Target, archaeal 50S ribosomal protein L14e (possibly one domain of it): MFKPGLICRKTAGQEKGRVCIVLDVKDNLATIDGYVRKRKCNIGHLEPLASVELPNGASHEDILVLLEASGFKNGGIDKKKKAMKERWKKKSKAR
Binder, the starting nanobody: QVQLQESGGGLVQAGGSLRLSCAASGNPVSNYYMGWYRQAPGKEREFVAAIFKSGGTAYADSVKGRFTISRDNAKNTVYLQMNSLKPEDTAVYYCASLRSGYWGQGTQVTVSS

Predicted structure:
């Protein structure tokens, strides 16, 4: 059920695969924010993943912190794996 | 830099309550996104609750309505009040700063049926 605090993956559009949180729902449009631009999105293009209780007036930073704390990563890209790979490249290059 | 020390864990019967404390030193807790995580044996660590710099709070759905995170800036301490405890709440509970990566040592909570 679509409600504030629902964590979703986008299933369509330019940001397909990116994770977000529903901030508000009116009719069949959800206001979303997270690893996506803050915008209204058709609920038919959102796949529910998890749910958290949000505070009122959460900032974009608050939402990103919450998504990260809940185990969700930016755009489906594993930041830890990517960062580790880049550090390894730099270490090899220096040697 | 901030050092975090949890306390208040223990053995409690199902339906009971515990209050965990996270005493911080080095910097005010209000400068951080503070939170609680838990890890049961053989499971991955999971998010439980957060208190934002603004004082706003967020909870995992599994603890909503049963757990309350709070902080006392004068005592530089974050709390987790745990009510209506269930055996599935059994875990090591960790206090952490969410973005800054500071962690306490953990405190064991065991809920018996």
């Amino acid at each position: 059920m679509f409600k504030p605090g629902l964590i979703c993956r986008k299933t369509a559009g330019q940001e397909k695969g990116r994770v977000c949180i529903v901030l508000d729902v009116k009719d069949n449009l959800a206001t979303i924010d997270g690893y996506v631009r803050k915008r209204k999105c058709n609920i038919g293009h959102l796949e529910p993943l998890a749910s958290v209780e949000l505070p009122n007036g959460a900032s974009h930073e608050d939402i990103l912190v919450l998504l990260e704390a809940s185990g969700f990563k930016n755009g489906g890209i594993d930041k830890k794996k990517k960062a580790m790979k880049e550090r390894w490249k730099k270490k090899s290059k220096a040697r | 830099q901030v050092q975090l020390q949890e306390s208040g864990g223990g053995l409690v019967q199902a339906g009971g309550s515990l209050r965990l404390s996270c005493a911080a030193s080095g910097n005010p807790v209000s400068n951080y996104y503070m939170g609680w995580y838990r890890q049961a044996p053989g499971k991955e660590r999971e998010f439980v609750a957060a208190i934002f710099k603004s004082g706003g709070t967020a909870y995992a759905d599994s603890v909503k309505g049963r757990f309350t995170i709070s902080r006392d800036n004068a005592k530089n301490t974050v709390y987790l009040q745990m009510n209506s405890l269930k055996p599935e709440d059994t875990a090591v509970y960790y206090c952490a700063s969410l973005r800054s990566g500071y962690w306490g040592q953990g405190t064991q909570v065991t809920v018996s049926s």

Residues are numbered sequentially along each chain shown, so the nanobody numbers do not follow an antibody scheme. Every structure and every change in binding described here is the output of a computational model; nothing has been measured.

The site on the target has two main parts. One is a helix carrying the acidic residues Glu61, Asp62 and Glu68 alongside the greasy Val65, Leu66 and Ala69. The other is the stretch before it, with Ser51, Glu53 and Pro55. Lys3 of the target lies at the edge.

In the starting nanobody, Tyr33 (CDR1) packs against the target's Glu61, Asp62 and Val65 and hydrogen-bonds to Asp62. In CDR2, Phe52 covers Pro55 and Asp62, Ala58 rests on Leu66, and Tyr59 pairs backbone to backbone with Glu53. In CDR3, Leu98 sits on Val65 and Ala69, while Arg99 forms a salt bridge with Glu61. From the framework, Phe47 and Tyr37 add greasy contact at Ala69, Asp61 touches Ser51, and Lys64 reaches Glu53 but lies near the like-charged Lys3.

Each variant below is compared with the parent, the best design so far. The starting nanobody is the first parent.

## Variant 1: position 52

Is the variant with arginine in place of Phe52 predicted to bind the target more tightly than the parent does?

No, much less tightly, so the parent stays. Phe52 of the binder lies in CDR2 against the target's Pro55 and Asp62. With arginine there, the model finds no placement it trusts, so there are no new contacts to read. One plausible reason is the loss of a greasy side chain beside Pro55, which a charged one replaces poorly.

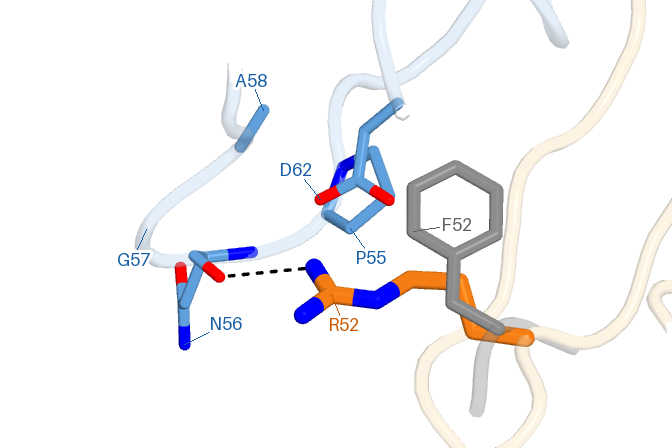
Close-up of arginine in place of Phe52, with the old side chain gray, the new one orange and the target's Pro55, Asn56, Gly57, Ala58 and Asp62 blue. In every panel, a dashed line is a polar contact in that particular model; a bond that most other predictions lack is treated as absent in the text.

## Variant 2: positions 52 and 57

Can you tell me whether the variant with arginine in place of Phe52 and tyrosine in place of Thr57 is predicted to be better, worse or the same as the parent for binding the target?

Much worse, and the parent is kept. Thr57 of the binder, also in CDR2, only grazes the target's Glu53, Leu54 and Pro55 in the parent. Again the model offers no reliable placement. Arginine at position 52 has the same outcome by itself, so this pair says little about tyrosine at position 57.

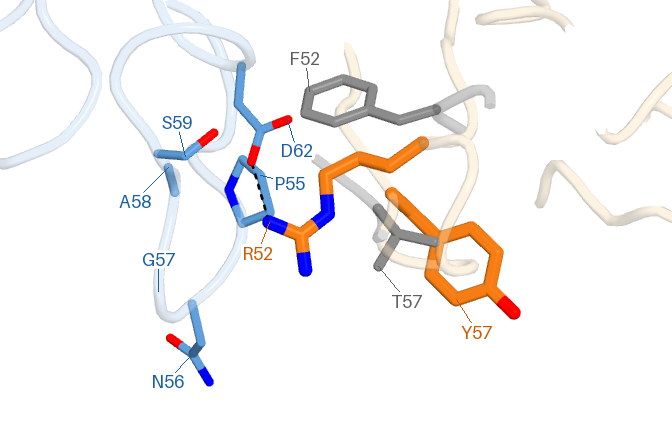
Close-up of arginine in place of Phe52 and tyrosine in place of Thr57, with the target's Pro55, Asn56, Gly57, Ala58, Ser59 and Asp62.

## Variant 3: positions 52 and 59

Do leucine in place of Phe52 and arginine in place of Tyr59 render the binder less effective, by prediction, at binding the target?

No, more effective, and this variant becomes the parent. Leu52 stays greasy and keeps its contact with the target's Asp62, though not with Pro55. Arg59 keeps the backbone pairing with Glu53 and adds a salt bridge to it. Some contacts fade elsewhere: Phe47 with Leu66, and Leu98 with Ala69. The new pairing of opposite charges probably helps, but the two edits came together and cannot be credited separately.

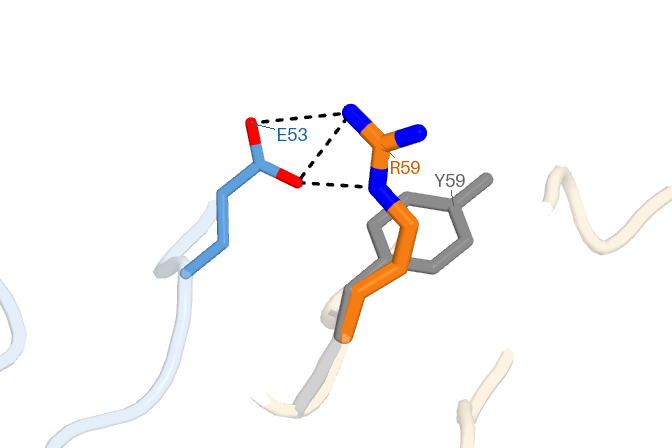
Close-up of arginine in place of Tyr59, with the old binder laid onto the new pose and the target's Glu53 drawn.

## Variant 4: position 99

If we swap in glutamine in place of Arg99, is the binder predicted to hold onto the target any differently?

Not really; it comes out about the same, and the parent stays. Arg99 of the binder, in CDR3, now forms salt bridges with both Glu61 and Glu68 of the target and packs on Val65. Glutamine has no charge and loses both bridges, but it still lies against Val65. The bridges may therefore add little here, perhaps because the contact with Val65 survives.

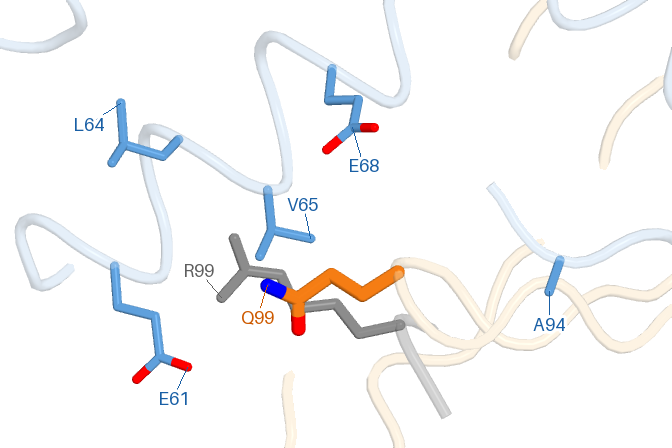
Close-up of glutamine in place of Arg99, with the target's Glu61, Leu64, Val65, Glu68 and Ala94.

## Variant 5: position 59

Is the variant with asparagine in place of Arg59 predicted to lose affinity for the target?

Yes, affinity is lost, so the parent is kept. Asn59 keeps the backbone pairing with the target's Glu53 and hydrogen-bonds to it as well. What goes is the salt bridge and the packing of the longer side chain. A neutral hydrogen bond seems a weaker partner for an acidic residue than a full positive charge.

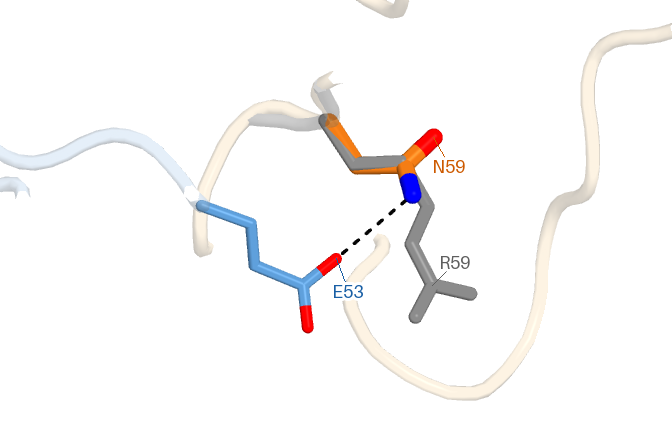
Close-up of asparagine in place of Arg59, with the target's Glu53.

## Variant 6: position 59

Does the variant with isoleucine in place of Arg59 bind the target more tightly than the parent, according to the model?

No, less tightly, and the parent stays. Ile59 makes only marginal contact with the target's Val52 and Glu53, and the steady backbone pairing disappears along with the salt bridge. A greasy side chain has nothing to offer the charge on Glu53, which probably accounts for part of the loss.

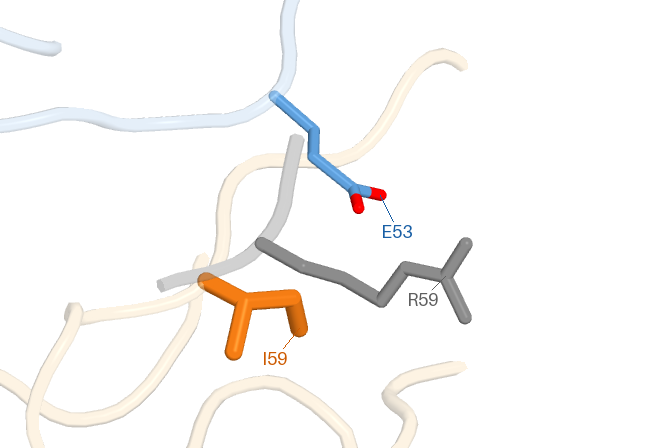
Close-up of isoleucine in place of Arg59, with the target's Glu53.

## Variant 7: positions 59 and 100

Is the variant with tyrosine in place of Arg59 and aspartate in place of Ser100 predicted to be better, worse or the same as the parent for binding the target?

Worse, so the parent is kept. Tyr59 restores the starting residue: it pairs with the target's Glu53 through the backbone and packs on it, but has no salt bridge. Position 100, in CDR3, has no steady contact with the target before or after. The binder also shifts on the target. Losing the charge pairing at Glu53 is a likely contributor, though the pair leaves aspartate's share open.

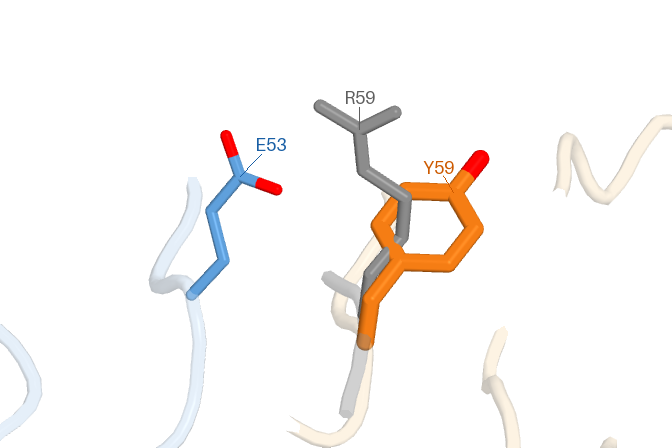
Close-up of tyrosine in place of Arg59, with the target's Glu53.

## Variant 8: positions 58 and 99

Do proline in place of Ala58 and histidine in place of Arg99 render the binder less effective at binding the target, as the model sees it?

Yes, less effective, and the parent stays. Pro58 keeps the contact with the target's Leu66 and adds Pro55. His99 packs on Val65 and Glu68 and hydrogen-bonds to Glu68, but the salt bridges are gone. The binder shifts, Ser54 gains a hydrogen bond to Asp62, and Leu98 regains Ala69. On paper that is no poorer a set of contacts, so they do not explain the loss, nor show which edit causes it.

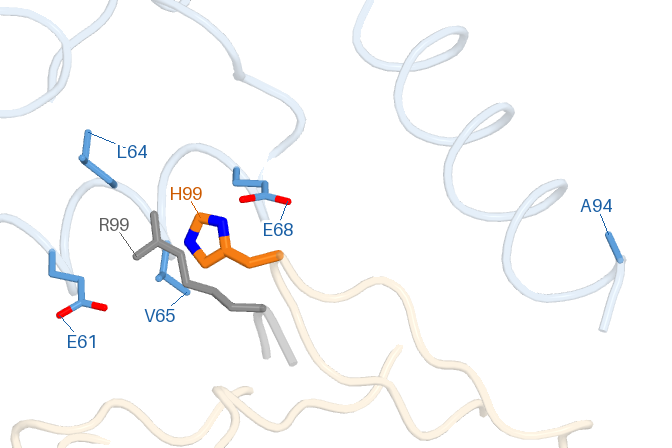
Close-up of histidine in place of Arg99, with the target's Glu61, Leu64, Val65, Glu68 and Ala94.

## Variant 9: positions 98 and 100

If we swap in tryptophan in place of Leu98 and alanine in place of Ser100, is the binder predicted to hold onto the target any differently?

Yes, it loses hold, so the parent is kept. Trp98 still packs on the target's Val65 and reaches Ala69 too. Tyr37 gains a hydrogen bond to the backbone of Ala69, and Phe47 gains contact with Val52. Position 100 touches nothing steadily in either version. The listed contacts improve while the prediction worsens, so they leave the result unexplained; tryptophan's bulk may carry a cost they do not show.

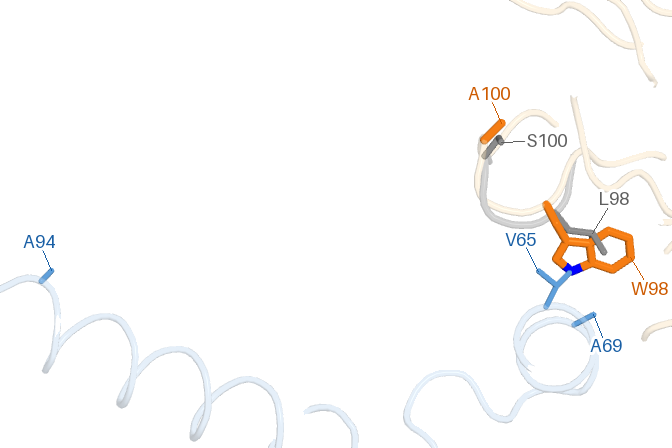
Close-up of tryptophan in place of Leu98 and alanine in place of Ser100, with the target's Val65, Ala69 and Ala94.

## Variant 10: position 100

Does the variant with tryptophan in place of Ser100 lose affinity for the target in the model's prediction?

No, affinity is roughly preserved, and the parent stays. Neither Ser100 nor Trp100 has a steady contact with the target. Even a large aromatic side chain finds no partner from here, which probably explains why so drastic a change matters so little.

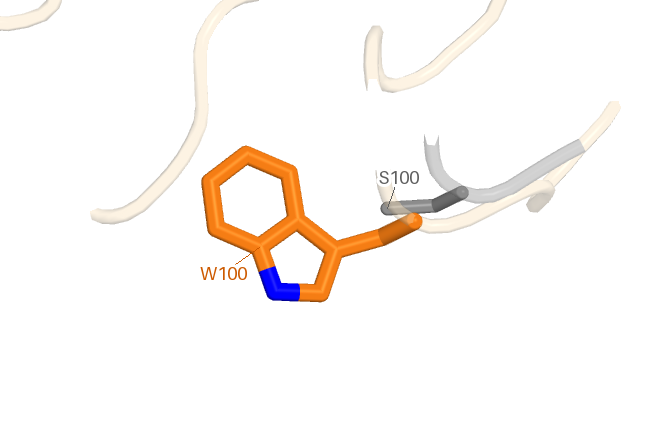
Close-up of tryptophan in place of Ser100, with no target residue close enough to be drawn.

## Variant 11: positions 33 and 101

Is the variant with methionine in place of Tyr33 and aspartate in place of Gly101 predicted to bind the target more tightly than the parent does?

No, much less tightly, so the parent is kept. Tyr33 of the binder touches the target's Glu61, Asp62 and Val65 and hydrogen-bonds to Asp62; Met33 keeps only Val65. In CDR3, Gly101 has a slight contact with the target's Arg95, and Asp101 has none that lasts. The binder shifts as well. Losing the polar contact with Asp62 may contribute, but the edits are not separated.

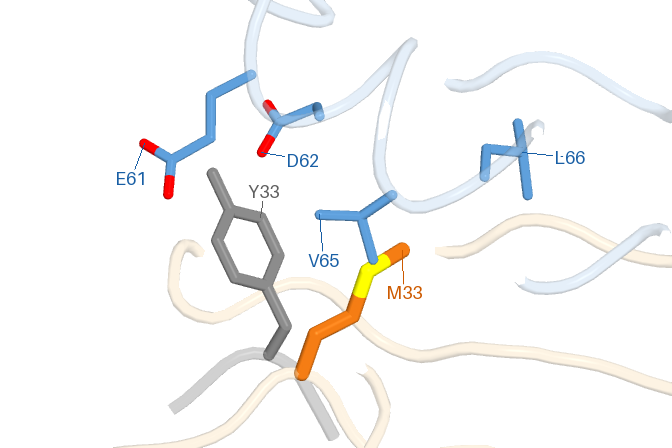
Close-up of methionine in place of Tyr33, with the target's Glu61, Asp62, Val65 and Leu66.

## Variant 12: position 99

Would the variant with tyrosine in place of Arg99 be better, worse or the same as the parent for binding the target, going by the prediction?

Worse, and the parent stays. Tyr99 keeps no steady contact with the target: the salt bridges to Glu61 and Glu68 go, and so does the packing on Val65. Glutamine also gave up the bridges but held on to Val65, and came out level. Contact with Val65 may thus be the more important part of this position's work.

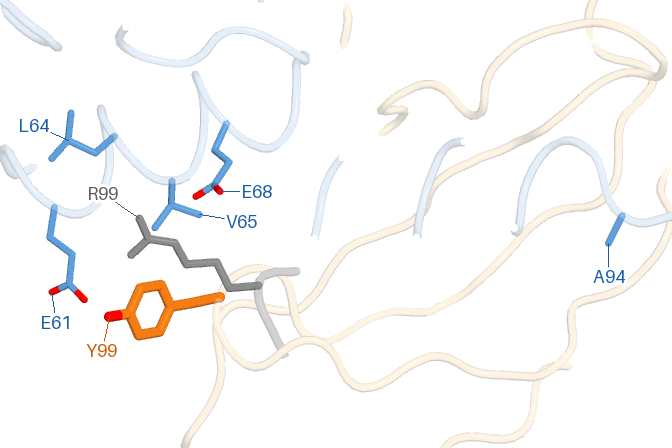
Close-up of tyrosine in place of Arg99, with the target's Glu61, Leu64, Val65, Glu68 and Ala94.

## Variant 13: position 58

Does isoleucine in place of Ala58 render the binder less effective, by prediction, at binding the target?

Yes, less effective, so the parent is kept. Ile58 still packs on the target's Leu66, as Ala58 does, but the binder shifts and Arg59 no longer packs on Glu53. More grease next to a greasy residue might sound helpful. The extra bulk may be hard to accommodate at this spot, although the contacts alone do not prove it.

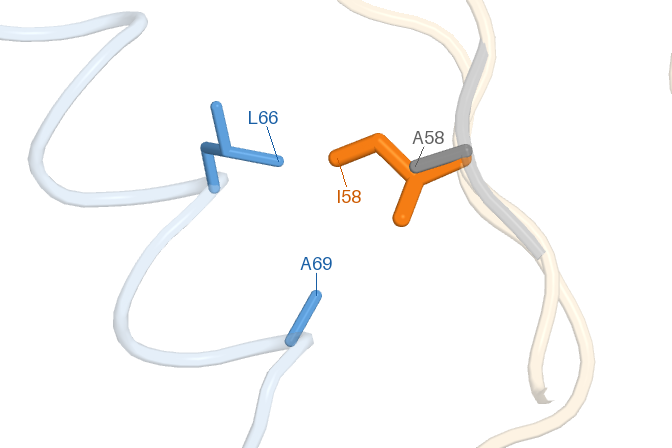
Close-up of isoleucine in place of Ala58, with the old binder laid onto the new pose and the target's Leu66 and Ala69 drawn.

## Variant 14: positions 33 and 50

If we swap in phenylalanine in place of Tyr33 and lysine in place of Ala50, is the binder predicted to hold onto the target any differently?

Yes, it loses much of its hold, and the parent stays. Phe33 lacks the hydroxyl of tyrosine, and so its means of hydrogen-bonding to the target's Asp62. Ala50, in CDR2, lies at the fringe of Leu66, where lysine brings length and charge. The model cannot place this variant with confidence, so neither edit can be singled out.

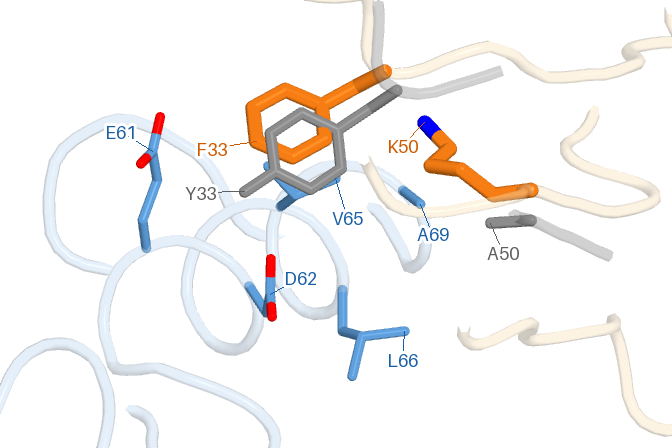
Close-up of phenylalanine in place of Tyr33 and lysine in place of Ala50, with the target's Glu61, Asp62, Val65, Leu66 and Ala69.

## Variant 15: positions 98 and 99

Is the variant with histidine in place of Leu98 and serine in place of Arg99 predicted to lose affinity for the target?

Yes, affinity is lost, so the parent is kept. His98 packs on the target's Val65, Glu68 and Ala69 and hydrogen-bonds to Glu68. Ser99 is too short to replace arginine and makes no steady contact. The binder shifts, Phe47 gains Val52, and Asp61 gains a salt bridge with Lys3. The empty position 99 may outweigh these gains, but the edits were made together.

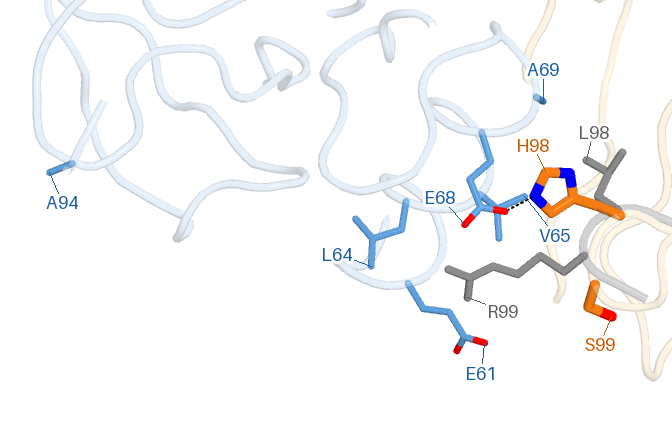
Close-up of histidine in place of Leu98 and serine in place of Arg99, with the target's Glu61, Leu64, Val65, Glu68, Ala69 and Ala94.

## Variant 16: position 58

Does the variant with serine in place of Ala58 bind the target more tightly than the parent, according to the model?

Yes, more tightly, and it becomes the parent. Ser58 keeps the contact with the target's Leu66, and its side chain adds a hydrogen bond to the backbone of Glu53. The binder shifts; Arg59 gains a further backbone hydrogen bond to Glu53 but no longer packs on it. Serine is small and polar, so it can plausibly add a bond without adding much bulk.

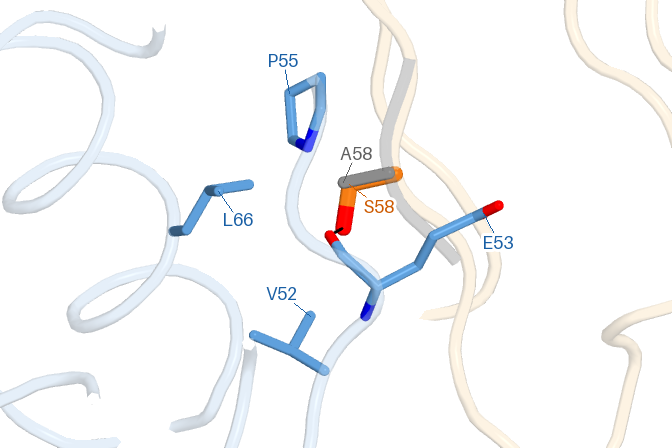
Close-up of serine in place of Ala58, with the target's Val52, Glu53, Pro55 and Leu66.

## Variant 17: position 33

Is the variant with arginine in place of Tyr33 predicted to be better, worse or the same as the parent for binding the target?

About the same, so the parent stays. Arg33 trades tyrosine's hydrogen bond to the target's Asp62 for salt bridges with both Asp62 and Glu61, and still packs on Glu61 and Val65. Positive charge suits this acidic patch, yet the prediction does not improve. Perhaps the new attraction only makes up for the aromatic contact that is lost.

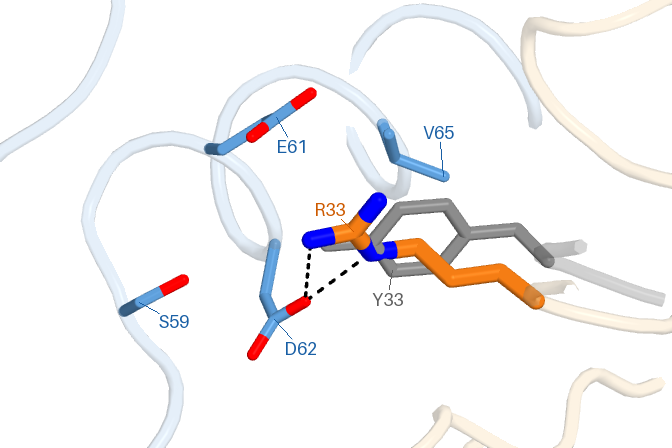
Close-up of arginine in place of Tyr33, with the target's Ser59, Glu61, Asp62 and Val65.

## Variant 18: positions 33 and 56

Do asparagine in place of Tyr33 and lysine in place of Gly56 render the binder less effective, by prediction, at binding the target?

No, more effective, and this variant becomes the parent. Asn33 keeps only the contact with the target's Val65. In CDR2, Gly56 barely met Pro55, whereas Lys56 packs on Pro55, Gly57 and Ala58, and its side chain hydrogen-bonds to the backbone of Asn56. The binder shifts: Leu52 trades Pro55 for Val65, Tyr37 hydrogen-bonds to the backbone of Ala69, and Leu98 regains Ala69. Lysine's longer reach is a likely source of the gain, but the pair does not isolate it.

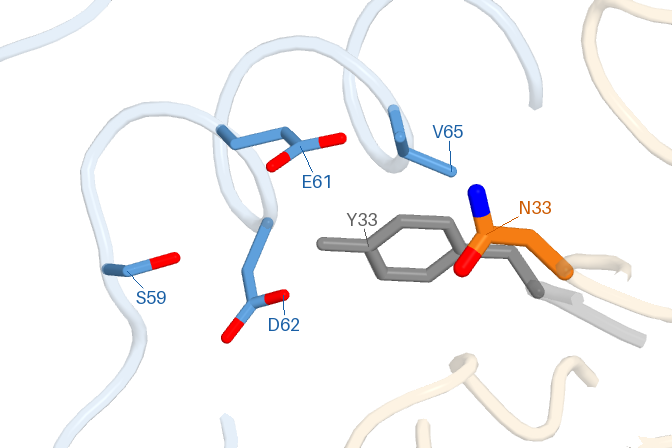
Close-up of asparagine in place of Tyr33, with the target's Ser59, Glu61, Asp62 and Val65.

## Variant 19: position 98

If we swap in glutamate in place of Leu98, is the binder predicted to hold onto the target any differently?

Yes, it loses hold, and the parent stays. Leu98 packs on the target's Val65 and Ala69; Glu98 loses both and sits near Glu68, which carries the same charge. Asp61 gains a salt bridge with Lys3 and contact with Ser51, but Tyr37 loses its hydrogen bond at Ala69 and Arg99 its packing on Val65. Negative charge on a greasy, acid-lined helix is a plausible cause.

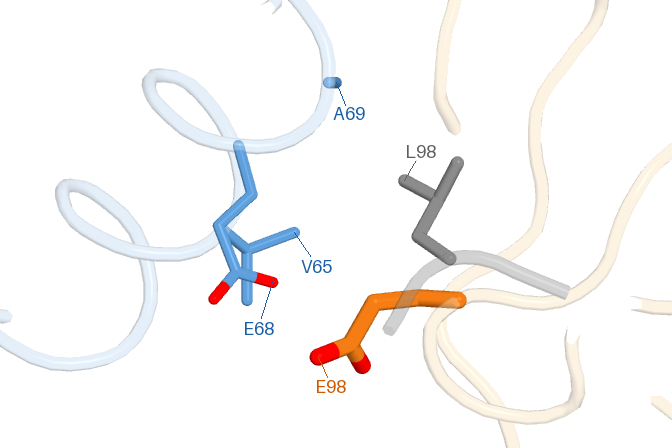
Close-up of glutamate in place of Leu98, with the target's Val65, Glu68 and Ala69.

## The best design

The best design overall is the variant with asparagine at position 33 and lysine at position 56, which also carries Leu52, Ser58 and Arg59 from earlier parents. It is predicted to bind far better than the starting nanobody, and the model is confident of its interface.

Binder, the best design: QVQLQESGGGLVQAGGSLRLSCAASGNPVSNYNMGWYRQAPGKEREFVAAILKSGKTSRADSVKGRFTISRDNAKNTVYLQMNSLKPEDTAVYYCASLRSGYWGQGTQVTVSS

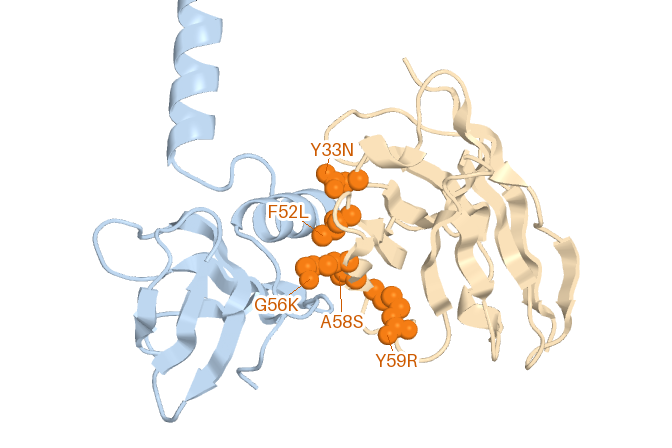
The whole complex of the best design, with the target pale blue, the binder pale orange and the side chains that differ from the start shown as orange spheres.

## What this target wants from a binder

The predictions favor a binder that is greasy over the middle of the helix and positive or polar toward the acidic residues around it.

Position 59 gives the clearest lesson: arginine, facing the target's Glu53, is favored over asparagine and isoleucine, and probably over tyrosine. Position 58 wants something small that can hydrogen-bond. Serine does well there, isoleucine does not, and proline fares poorly in a pair.

Position 98 favors leucine against Val65 and Ala69. Glutamate is disfavored there, and tryptophan and histidine also lose ground, though each came with a second edit. Position 99 should keep touching Val65: arginine and glutamine come out level, while tyrosine, which loses that contact, is worse. Position 52 favors a greasy residue and rejects arginine; leucine is acceptable, but its own share of the gain is unknown.

At position 33, tyrosine and arginine are about equal, and asparagine works alongside Lys56. Methionine and phenylalanine appear only in pairs that fail badly, so caution is wiser than a rule. Lysine at position 56 looks promising along the target's Pro55 to Ala58 loop, but was never tried alone. Position 100 seems to matter little, since even tryptophan changes almost nothing.

Above all, the predictions advise against negative charge facing the helix, and against judging a variant by its number of contacts: several gained contacts and still came out worse.